# An Antibody Fv Against Ribosomal Protein bS16: Mutations at the Interface

## Sequences

Target, bacterial small ribosomal subunit protein bS16: MLVIRLARHGRKNHPTYRVVLQEKDWSPLSKVIEILGNMNPHTNPRTIVLKKDRISYWLSQGAEPSPTMRNLLIDEGMVKGKKVRTVFGKQPEKTEVAKTETAAPAETVKSAEAAA

Starting design, an antibody Fv with VH and VL chains: VH: QVQLVQSGAEVKKPGASVKVSCKASGYDFIDFAISWVRQAPGQGIEWMGWIIVIDIDTNYAQKVQGRVTMTTDRSTSTAYMDLRSLRSDDTAVYYCARIPGPRLDLDEEDEGIDVWGQGTTVTVSS VL: DVVMTQSPLSLPVTLGQPASISCRSSQSVNLYGGILGLNWFQQRPGQSPRRLIYKASNRDSGVPDRFSGSGSGTDFTLKISRVEAEDVGFYYCMQDRKVPYTFGGGTKVEIK

Structure prediction before any mutation:
Amino acid sequence: MLVIRLARHGRKNHPTYRVVLQEKDWSPLSKVIEILGNMNPHTNPRTIVLKKDRISYWLSQGAEPSPTMRNLLIDEGMVKGKKVRTVFGKQPEKTEVAKTETAAPAETVKSAEAAA
Amino acid sequence: QVQLVQSGAEVKKPGASVKVSCKASGYDFIDFAISWVRQAPGQGIEWMGWIIVIDIDTNYAQKVQGRVTMTTDRSTSTAYMDLRSLRSDDTAVYYCARIPGPRLDLDEEDEGIDVWGQGTTVTVSS
Amino acid sequence: DVVMTQSPLSLPVTLGQPASISCRSSQSVNLYGGILGLNWFQQRPGQSPRRLIYKASNRDSGVPDRFSGSGSGTDFTLKISRVEAEDVGFYYCMQDRKVPYTFGGGTKVEIK
Repeated sequence: MLVIRLARHGRKNHPTYRVVLQEKDWSPLSKVIEILGNMNPHTNPRTIVLKKDRISYWLSQGAEPSPTMRNLLIDEGMVKGKKVRTVFGKQPEKTEVAKTETAAPAETVKSAEAAA
Repeated sequence: QVQLVQSGAEVKKPGASVKVSCKASGYDFIDFAISWVRQAPGQGIEWMGWIIVIDIDTNYAQKVQGRVTMTTDRSTSTAYMDLRSLRSDDTAVYYCARIPGPRLDLDEEDEGIDVWGQGTTVTVSS
Repeated sequence: DVVMTQSPLSLPVTLGQPASISCRSSQSVNLYGGILGLNWFQQRPGQSPRRLIYKASNRDSGVPDRFSGSGSGTDFTLKISRVEAEDVGFYYCMQDRKVPYTFGGGTKVEIK
């Protein structure tokens, strides 16, 4: 059925995201049905812009928000309920901490050893 | 240098559970999805499901729906596949594979490079 | 589900000769804009699968140019222009347009 999820948009290493409506059963690379907003997780605080009337319409038609999107919609007062824990072992405001951990230290150490 | 490194082989009895890990390196883990597939001995490849990391959005193949849970730990860049209520026909090599998550079209660098883990043999026998 | 049918199931070839593997899908594998969600994988004995071709005709990085993919609609072909000893193994097509992702039954390539 229909799902509201995040779609990557933008440059390598610092992508931004769009909030999109897609078919849940189709490839993630499938054509999005509608763009419902944008999110930049790399700003502090993170930037979120939502087309709230469009999101409300699709929720009324039975579209399912992803767990991450559901938590965002609760924060925006658009959906009631208890937030679902979507982060295990991850810092809330430090999602981008991974850019220094994933890109440099582990690869550099392993590459130097392999090159020997 | 994209790598997926899986946990070691497992031998289980019917009715038990197995949890296979898949540690990712060399890319931004949250920007992709992890798909799980399996290959029974002498058989073809069967898709089990995916998890889109940033969304925690899962989709499971109907054959394993209700017995499988796919999760991630972003702090360790690791994906997990937990298969419960094991049966003898669950004996297979289990693979994780990186796939693109949802994309809006941009002229960007190499996207969609497919990387497979080395495989994890799970044997279910009494 | 989208059924993927491969032929032949077994393909003995003479070293240095061409090989051709067919894959047919039960439904269109178009994602959008003519982009084809059709992939080819090689699995050498004892190894994990490796992607050869994506979007029906694009070679993955590091794949020799003797491998080529073609096709449209529901009919697709993987060709090896000159088979080498290292090409022995199984070859699978896969569609990634619609869940569940489905694979062909595989084609065993071996040197005769």

Residue numbers run sequentially along each chain as shown, not by an antibody numbering scheme.

## The site

The target presents a mixed surface. One part is a strand running from Arg5 to His9, with Tyr17 and Arg18 beside it. Another is a loop from Lys24 to Val32 that carries Trp26, Pro28 and Leu29. Pro67, Thr68 and Thr86 lie at the edge. The site is rich in positive charge (Arg5, Arg8, Arg18, Lys24) but also has greasy patches.

In the starting design, VH does most of the work. In CDR-H2, Ile54 lies against target Leu6 and Tyr17, Asp55 hydrogen-bonds around Leu6, Ser66 and Thr68, and Asp57 forms salt bridges with Arg5 and Lys24. In CDR-H3, Pro102 and Leu104 pair through their backbones with the backbone of target Arg8, while the Leu104 side chain covers His9, Arg18, Val32 and Ile35. VL reaches the 24–32 loop, mainly through CDR-L3.

Everything reported here is computed: the structures are modelled, and each verdict rests on how a prediction model scores the interface, with no laboratory measurement behind it. Each step below changes the parent sequence, meaning the best design so far.

## CDR-H2 centre and CDR-H3 loop

The first step makes the mutation I54R in CDR-H2 of VH. The mutant is predicted to bind far worse, so the parent sequence stays as it is. In the parent, the Ile54 side chain rests against target Leu6 and Tyr17, and its backbone hydrogen-bonds to Thr68. The model gives no reliable placement for Arg54, so its new contacts cannot be read. A likely reason is that a long, charged side chain suits this greasy contact poorly.

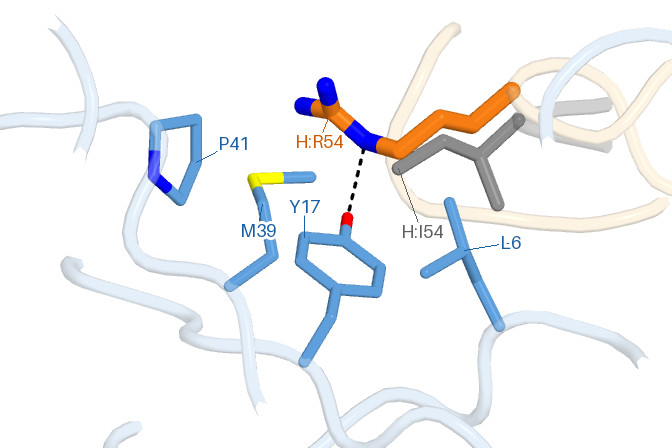
Close-up of I54R in VH, with the old side chain gray, the new one orange, and target residues Leu6, Tyr17, Met39 and Pro41 blue. Here and below, any dashes link polar atoms that lie close in one sampled model; a bond that most other predictions lack is treated as absent in the text.

Next comes L106P, in CDR-H3 of VH. It is predicted to bind better than the parent sequence and is carried forward. Leu106 has no steady contact with the target, and Pro106 only grazes target Leu29. Elsewhere, VH Asp73 comes to rest against target Phe88. With so little new contact at the site itself, the benefit may come from proline's rigidity steadying the loop, though the contacts cannot show this.

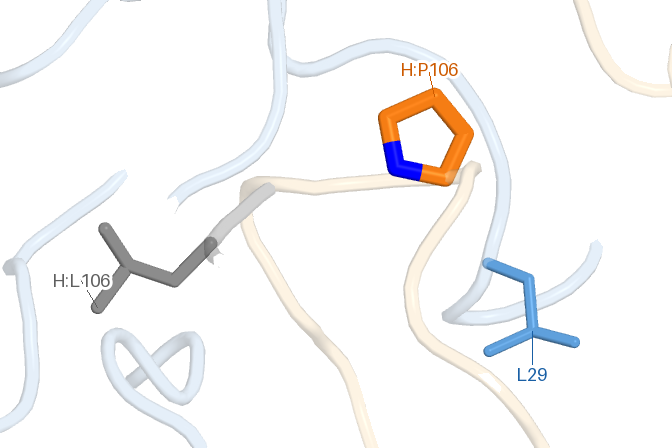
Close-up of L106P in VH near target Leu29, with the old binder laid onto the new pose.

R103Q, also in CDR-H3, is the following mutation, and the result is predicted to bind far worse than the parent sequence, which is kept. The outcome is surprising on charge alone, because Arg103 sits close to target Arg8 and two positive charges should repel. Gln103 removes that clash and still lies against Arg8 and Leu29, just as the arginine does. The only recorded loss is next door, where VH Pro100 no longer touches Leu29. That seems a small change for so large a drop, and the contacts do not fully explain it.

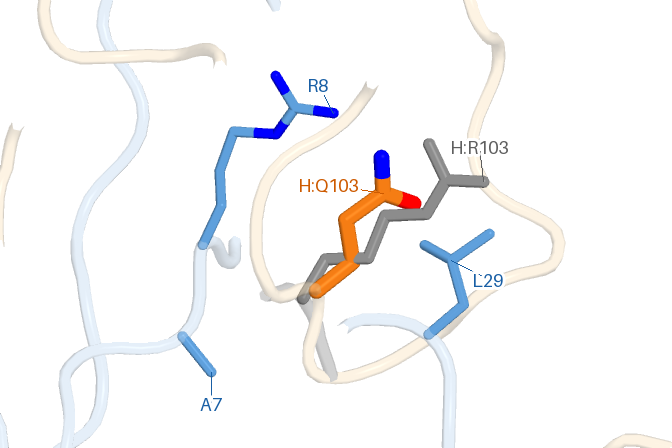
Close-up of R103Q in VH, with target residues Ala7, Arg8 and Leu29.

Back in CDR-H2, the step V53P replaces a residue that does not touch the target. It is predicted to bind worse, and the parent sequence stands. Neither Val53 nor Pro53 has a steady target contact, so the cause is not a lost one. Proline restricts the backbone, however, and position 53 lies between Ile52 and Ile54, so a disturbed loop is a plausible reason.

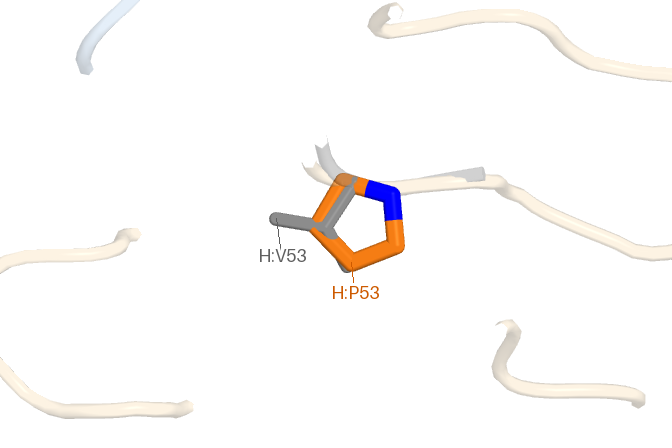
Close-up of V53P in VH, where no target residue is close enough to be drawn.

## CDR-H1 and its neighbours

Two VH mutations are made together in the next step: F32G in CDR-H1 and E109F in CDR-H3. The pair is predicted to bind far worse, and neither is kept. Phe32 only grazes target Arg8 in the parent, and Gly32 has no steady contact. At position 109, neither the glutamate nor the phenylalanine makes one. The contacts therefore say little about the size of the drop, and the pair cannot show which mutation causes it.

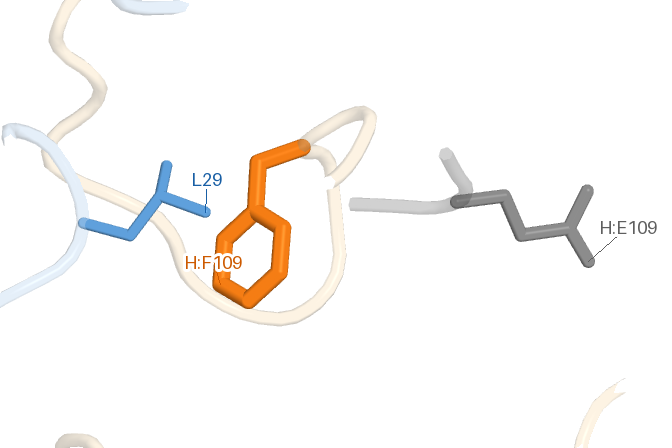
Close-up of E109F in VH near target Leu29, with the old binder laid onto the new pose.

G101M then puts a long side chain into CDR-H3 of VH in place of none at all. The prediction is far worse binding, and the parent sequence is retained. Gly101 merely brushes target Pro28 and Leu29, whereas Met101 lies against Arg8 and Tyr17, and the backbone of VH Asp31 gains a hydrogen bond to Arg8. The neighbours pay for it: Pro100 loses Leu29, Pro102 loses Arg5 and Leu104 loses His9. The added bulk probably displaces the rest of the loop, so one new contact costs several old ones.

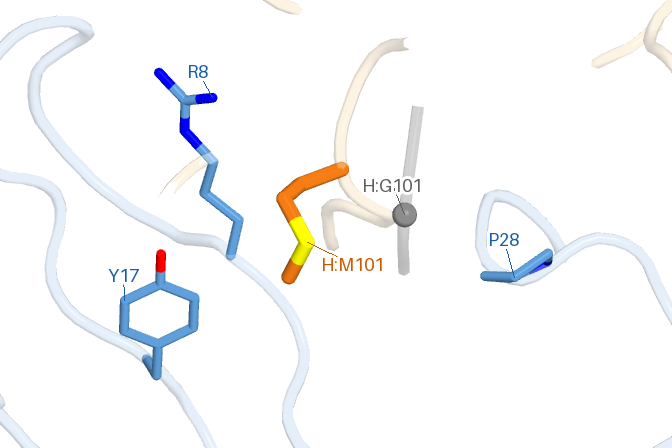
Close-up of G101M in VH, with target residues Arg8, Tyr17 and Pro28.

Another pair follows in VH, D31Y in CDR-H1 with I56W in CDR-H2. Together they are predicted to bind worse than the parent sequence, and both are dropped. Asp31 touches target Pro15 and hydrogen-bonds to Tyr17. Tyr31 covers Arg8, Pro15 and Tyr17 but loses that hydrogen bond. Trp56 rests on Pro67 and Thr86, exactly as Ile56 does. Meanwhile VH Asp55 gives up its packing against Leu6, and Leu104 gives up Arg18. Larger aromatic side chains may be shifting good neighbours here, but the two mutations cannot be separated.

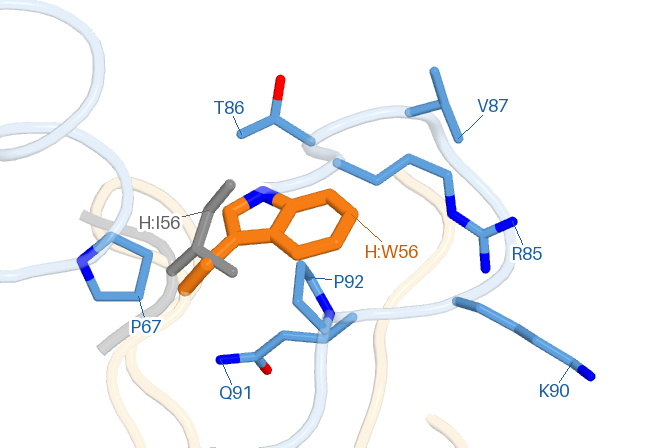
Close-up of I56W in VH, with target residues Pro67, Arg85, Thr86, Val87, Lys90, Gln91 and Pro92.

## The CDR-H2 edge, the light chain and the loop centre

In the step N59D, a neutral side chain at the edge of CDR-H2 becomes a negative one. It is predicted to bind worse, and the parent sequence keeps its asparagine. The Asn59 side chain hydrogen-bonds to the backbone of target Lys24, while Asp59 only skims that residue. The whole pose shifts. The backbone hydrogen bond from VH Thr58 to Lys24 disappears, and VL Tyr101 gains one to Ser27. An acid near a lysine sounds attractive, but target Asp25 is right beside it and may repel the new charge.

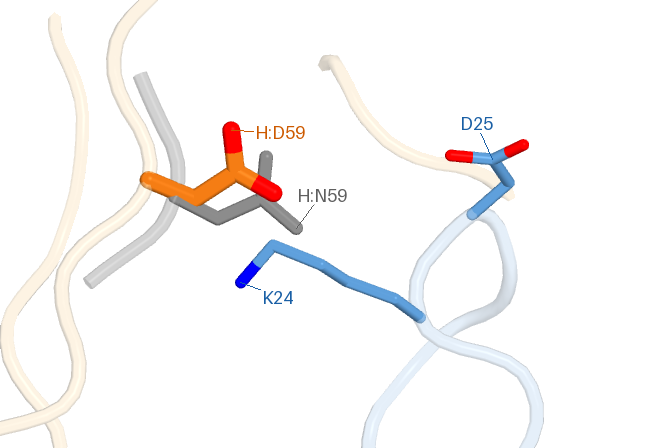
Close-up of N59D in VH, with target residues Lys24 and Asp25.

The same position changes again in N59G, this time together with R97E in CDR-L3 of VL. This double mutant is predicted to bind far worse, leaving the parent sequence unchanged. Gly59 has no side chain to reach Lys24. VL Arg97 lies over target Trp26 and pairs with Ser27 through its backbone; Glu97 keeps the pairing and adds a hydrogen bond to Ser30, but no longer covers Trp26. The pose shifts once more. Arg8 gains a backbone hydrogen bond from VH Asp31 and a salt bridge from VH Glu111, while Asp57 loses its salt bridge to Lys24, Thr58 its hydrogen bond there, and Pro100 its contact with Leu29. Weaker hold on the 24–29 loop is the likely reason, with the blame undivided.

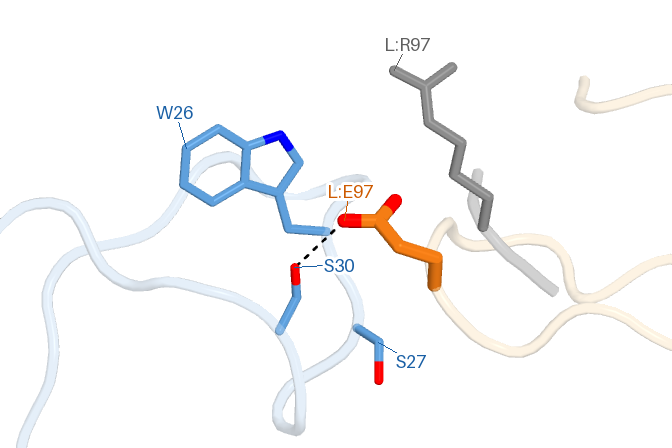
Close-up of R97E in VL, with target residues Trp26, Ser27 and Ser30.

I54V and G101D, in CDR-H2 and CDR-H3 of VH, are tried as a pair. Binding is predicted to be far worse, and neither mutation is adopted. Ile54 sits against target Leu6, Tyr17 and Pro41, and Gly101 brushes Pro28 and Leu29. Neither new side chain is placed reliably by the model, so the contacts offer no explanation. Valine is a mild change and aspartate a larger one, but nothing here isolates either.

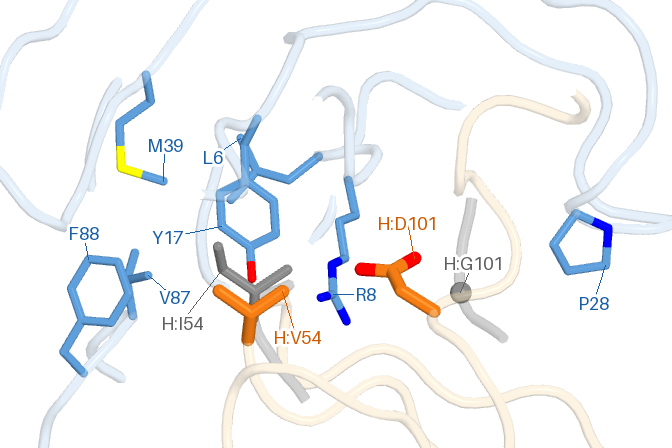
Close-up of I54V and G101D in VH, with target residues Leu6, Arg8, Tyr17, Pro28, Met39, Val87 and Phe88.

The mutation L104G strips a whole side chain from CDR-H3 of VH. It is predicted to bind far worse, and the parent sequence remains. Gly104 still pairs with Arg8 through its backbone, but the contacts of leucine with target His9, Arg18, Val32 and Ile35 are gone. Asn59 also loses its hydrogen bond to Lys24, and Pro100 its contact with Leu29. The lost greasy cover is the probable cause, since the backbone pairing survives.

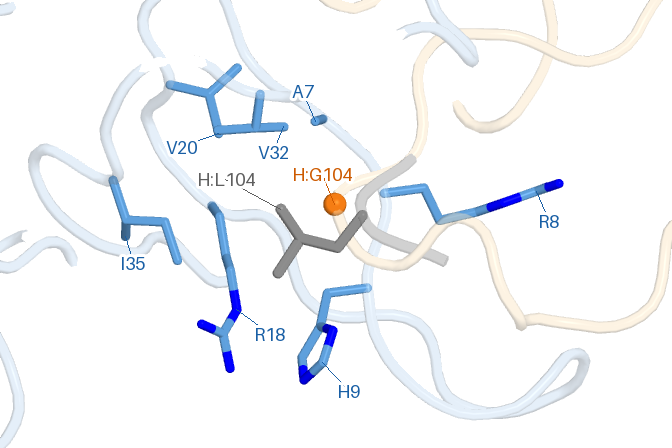
Close-up of L104G in VH, with target residues Ala7, Arg8, His9, Arg18, Val20, Val32 and Ile35.

N59S in VH is paired with L31I in CDR-L1 of VL. The two are predicted to bind about as well as the parent sequence, which is kept. Ser59 loses the hydrogen bond to Lys24. VL Ile31, in contrast, settles firmly against target Ser27 and Leu29, which Leu31 only brushes. VH Asp31 gains a backbone hydrogen bond to Arg8, while Trp50 leaves Pro28 and Pro100 leaves Leu29. Gains and losses may simply cancel.

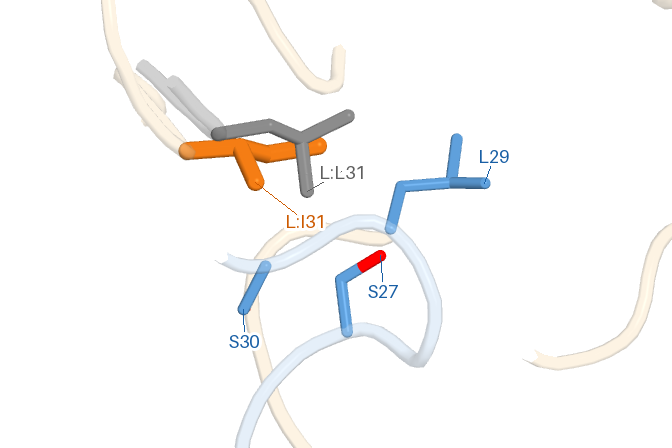
Close-up of L31I in VL, with target residues Ser27, Leu29 and Ser30.

## CDR-H1 again, and the flanks of CDR-H3

F32H changes CDR-H1 of VH on its own. It is predicted to bind worse, so phenylalanine stays in the parent sequence. The light touch of Phe32 on target Arg8 is lost, and His32 finds no steady partner. So slight a contact hardly accounts for the result; the more polar ring may fit its surroundings less well.

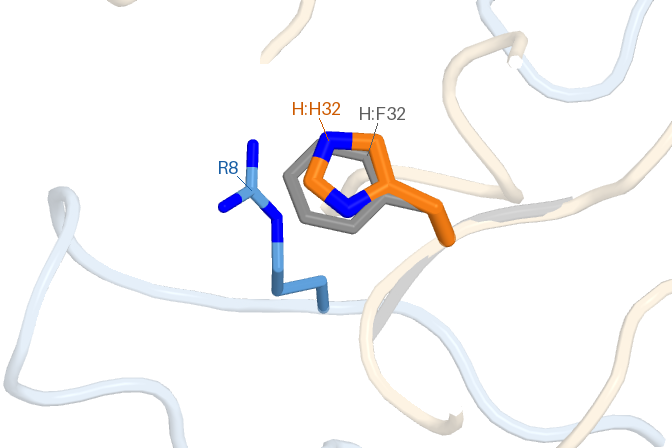
Close-up of F32H in VH, with target residue Arg8.

G101A and E111Y, both in CDR-H3 of VH, are made together. This pair is predicted to bind better, and both mutations enter the parent sequence. Ala101 brushes Pro28 and Leu29 much as glycine does. Glu111 has no steady contact in the parent, whereas Tyr111 lies against target Leu29. Pro106 now rests on Leu29 too, Asn59 gains a hydrogen bond to Asp25, and Asp110 gains a salt bridge with Arg8. Extra aromatic cover on Leu29 is a reasonable explanation, though the share of each mutation is unknown.

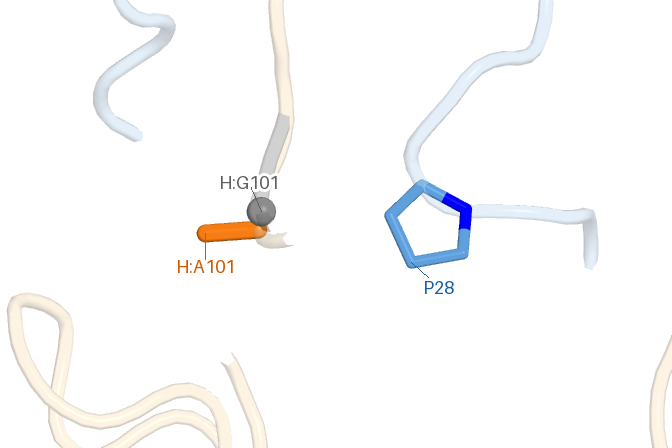
Close-up of G101A in VH, with target residue Pro28.

L104Y in VH is combined with K98R in CDR-L3 of VL. The combination is predicted to bind far worse than the parent sequence, and neither mutation is kept. Tyr104 retains the backbone pairing with Arg8 and touches Arg18 and Ile35, but gives up Ala7, His9 and Val32. VL Lys98 lies against Trp26, while Arg98 only skims Asp25. Asn59 loses its bond to Lys24, and Arg103 its contacts with Arg8 and Leu29. The bulkier, more polar tyrosine may not fit where leucine does, but the pair leaves this open.

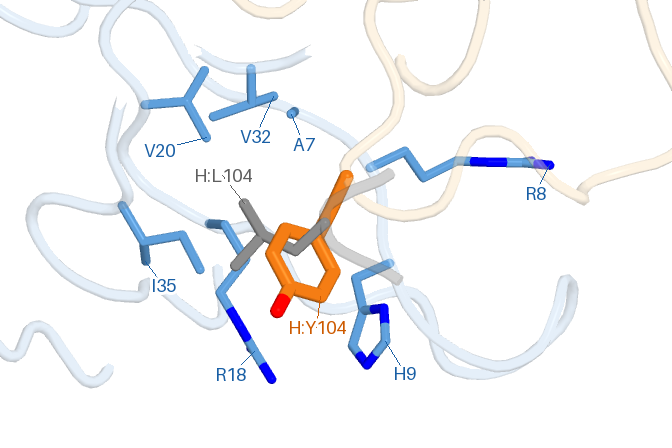
Close-up of L104Y in VH, with target residues Ala7, Arg8, His9, Arg18, Val20, Val32 and Ile35.

## The final design

The best design carries L106P, G101A and E111Y, all in CDR-H3 of VH, and is predicted to bind far better than the starting design.

Final design: VH: QVQLVQSGAEVKKPGASVKVSCKASGYDFIDFAISWVRQAPGQGIEWMGWIIVIDIDTNYAQKVQGRVTMTTDRSTSTAYMDLRSLRSDDTAVYYCARIPAPRLDPDEEDYGIDVWGQGTTVTVSS VL: DVVMTQSPLSLPVTLGQPASISCRSSQSVNLYGGILGLNWFQQRPGQSPRRLIYKASNRDSGVPDRFSGSGSGTDFTLKISRVEAEDVGFYYCMQDRKVPYTFGGGTKVEIK

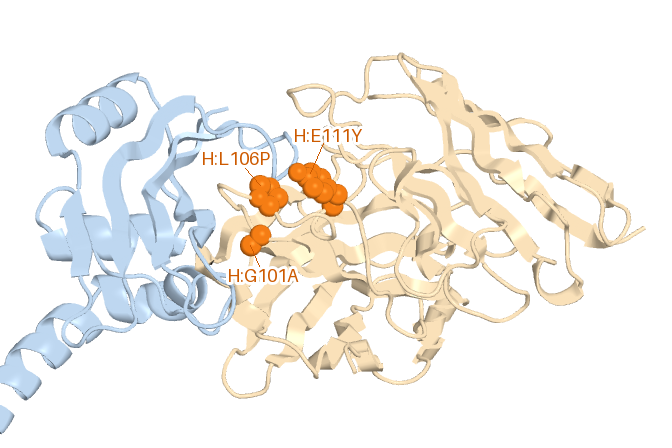
The whole final complex, with the target pale blue, the binder pale orange, and the side chains that differ from the start as orange spheres.

## What this target wants from a binder

The predictions favor a VH-led interface. Position 104 needs a greasy side chain of leucine's size over His9, Arg18 and Val32: glycine alone costs a great deal, and tyrosine does too, though in company with K98R. Position 54 favors isoleucine against Leu6 and Tyr17, and a charge there is best avoided.

Target Arg8 and Lys24 attract acids. In the final model, Asp31, Asp107 and Asp110 form salt bridges with Arg8, and Asp57 does so with Arg5 and Lys24. Charge is not the whole story, however: Arg103 is favored beside Arg8, and an acid at position 59 is not. Asparagine suits that edge, although serine is tolerated alongside L31I.

Target Leu29 welcomes proline and aromatic cover from CDR-H3, as Pro100, Pro106 and Tyr111 provide. Position 101 favors something very small; methionine fares badly there, and aspartate does so in a pair. Phenylalanine is favored at position 32, and proline is best kept out of position 53. In VL, Arg97 and Lys98 cover Trp26 and look worth keeping, though each has been changed only together with a VH residue.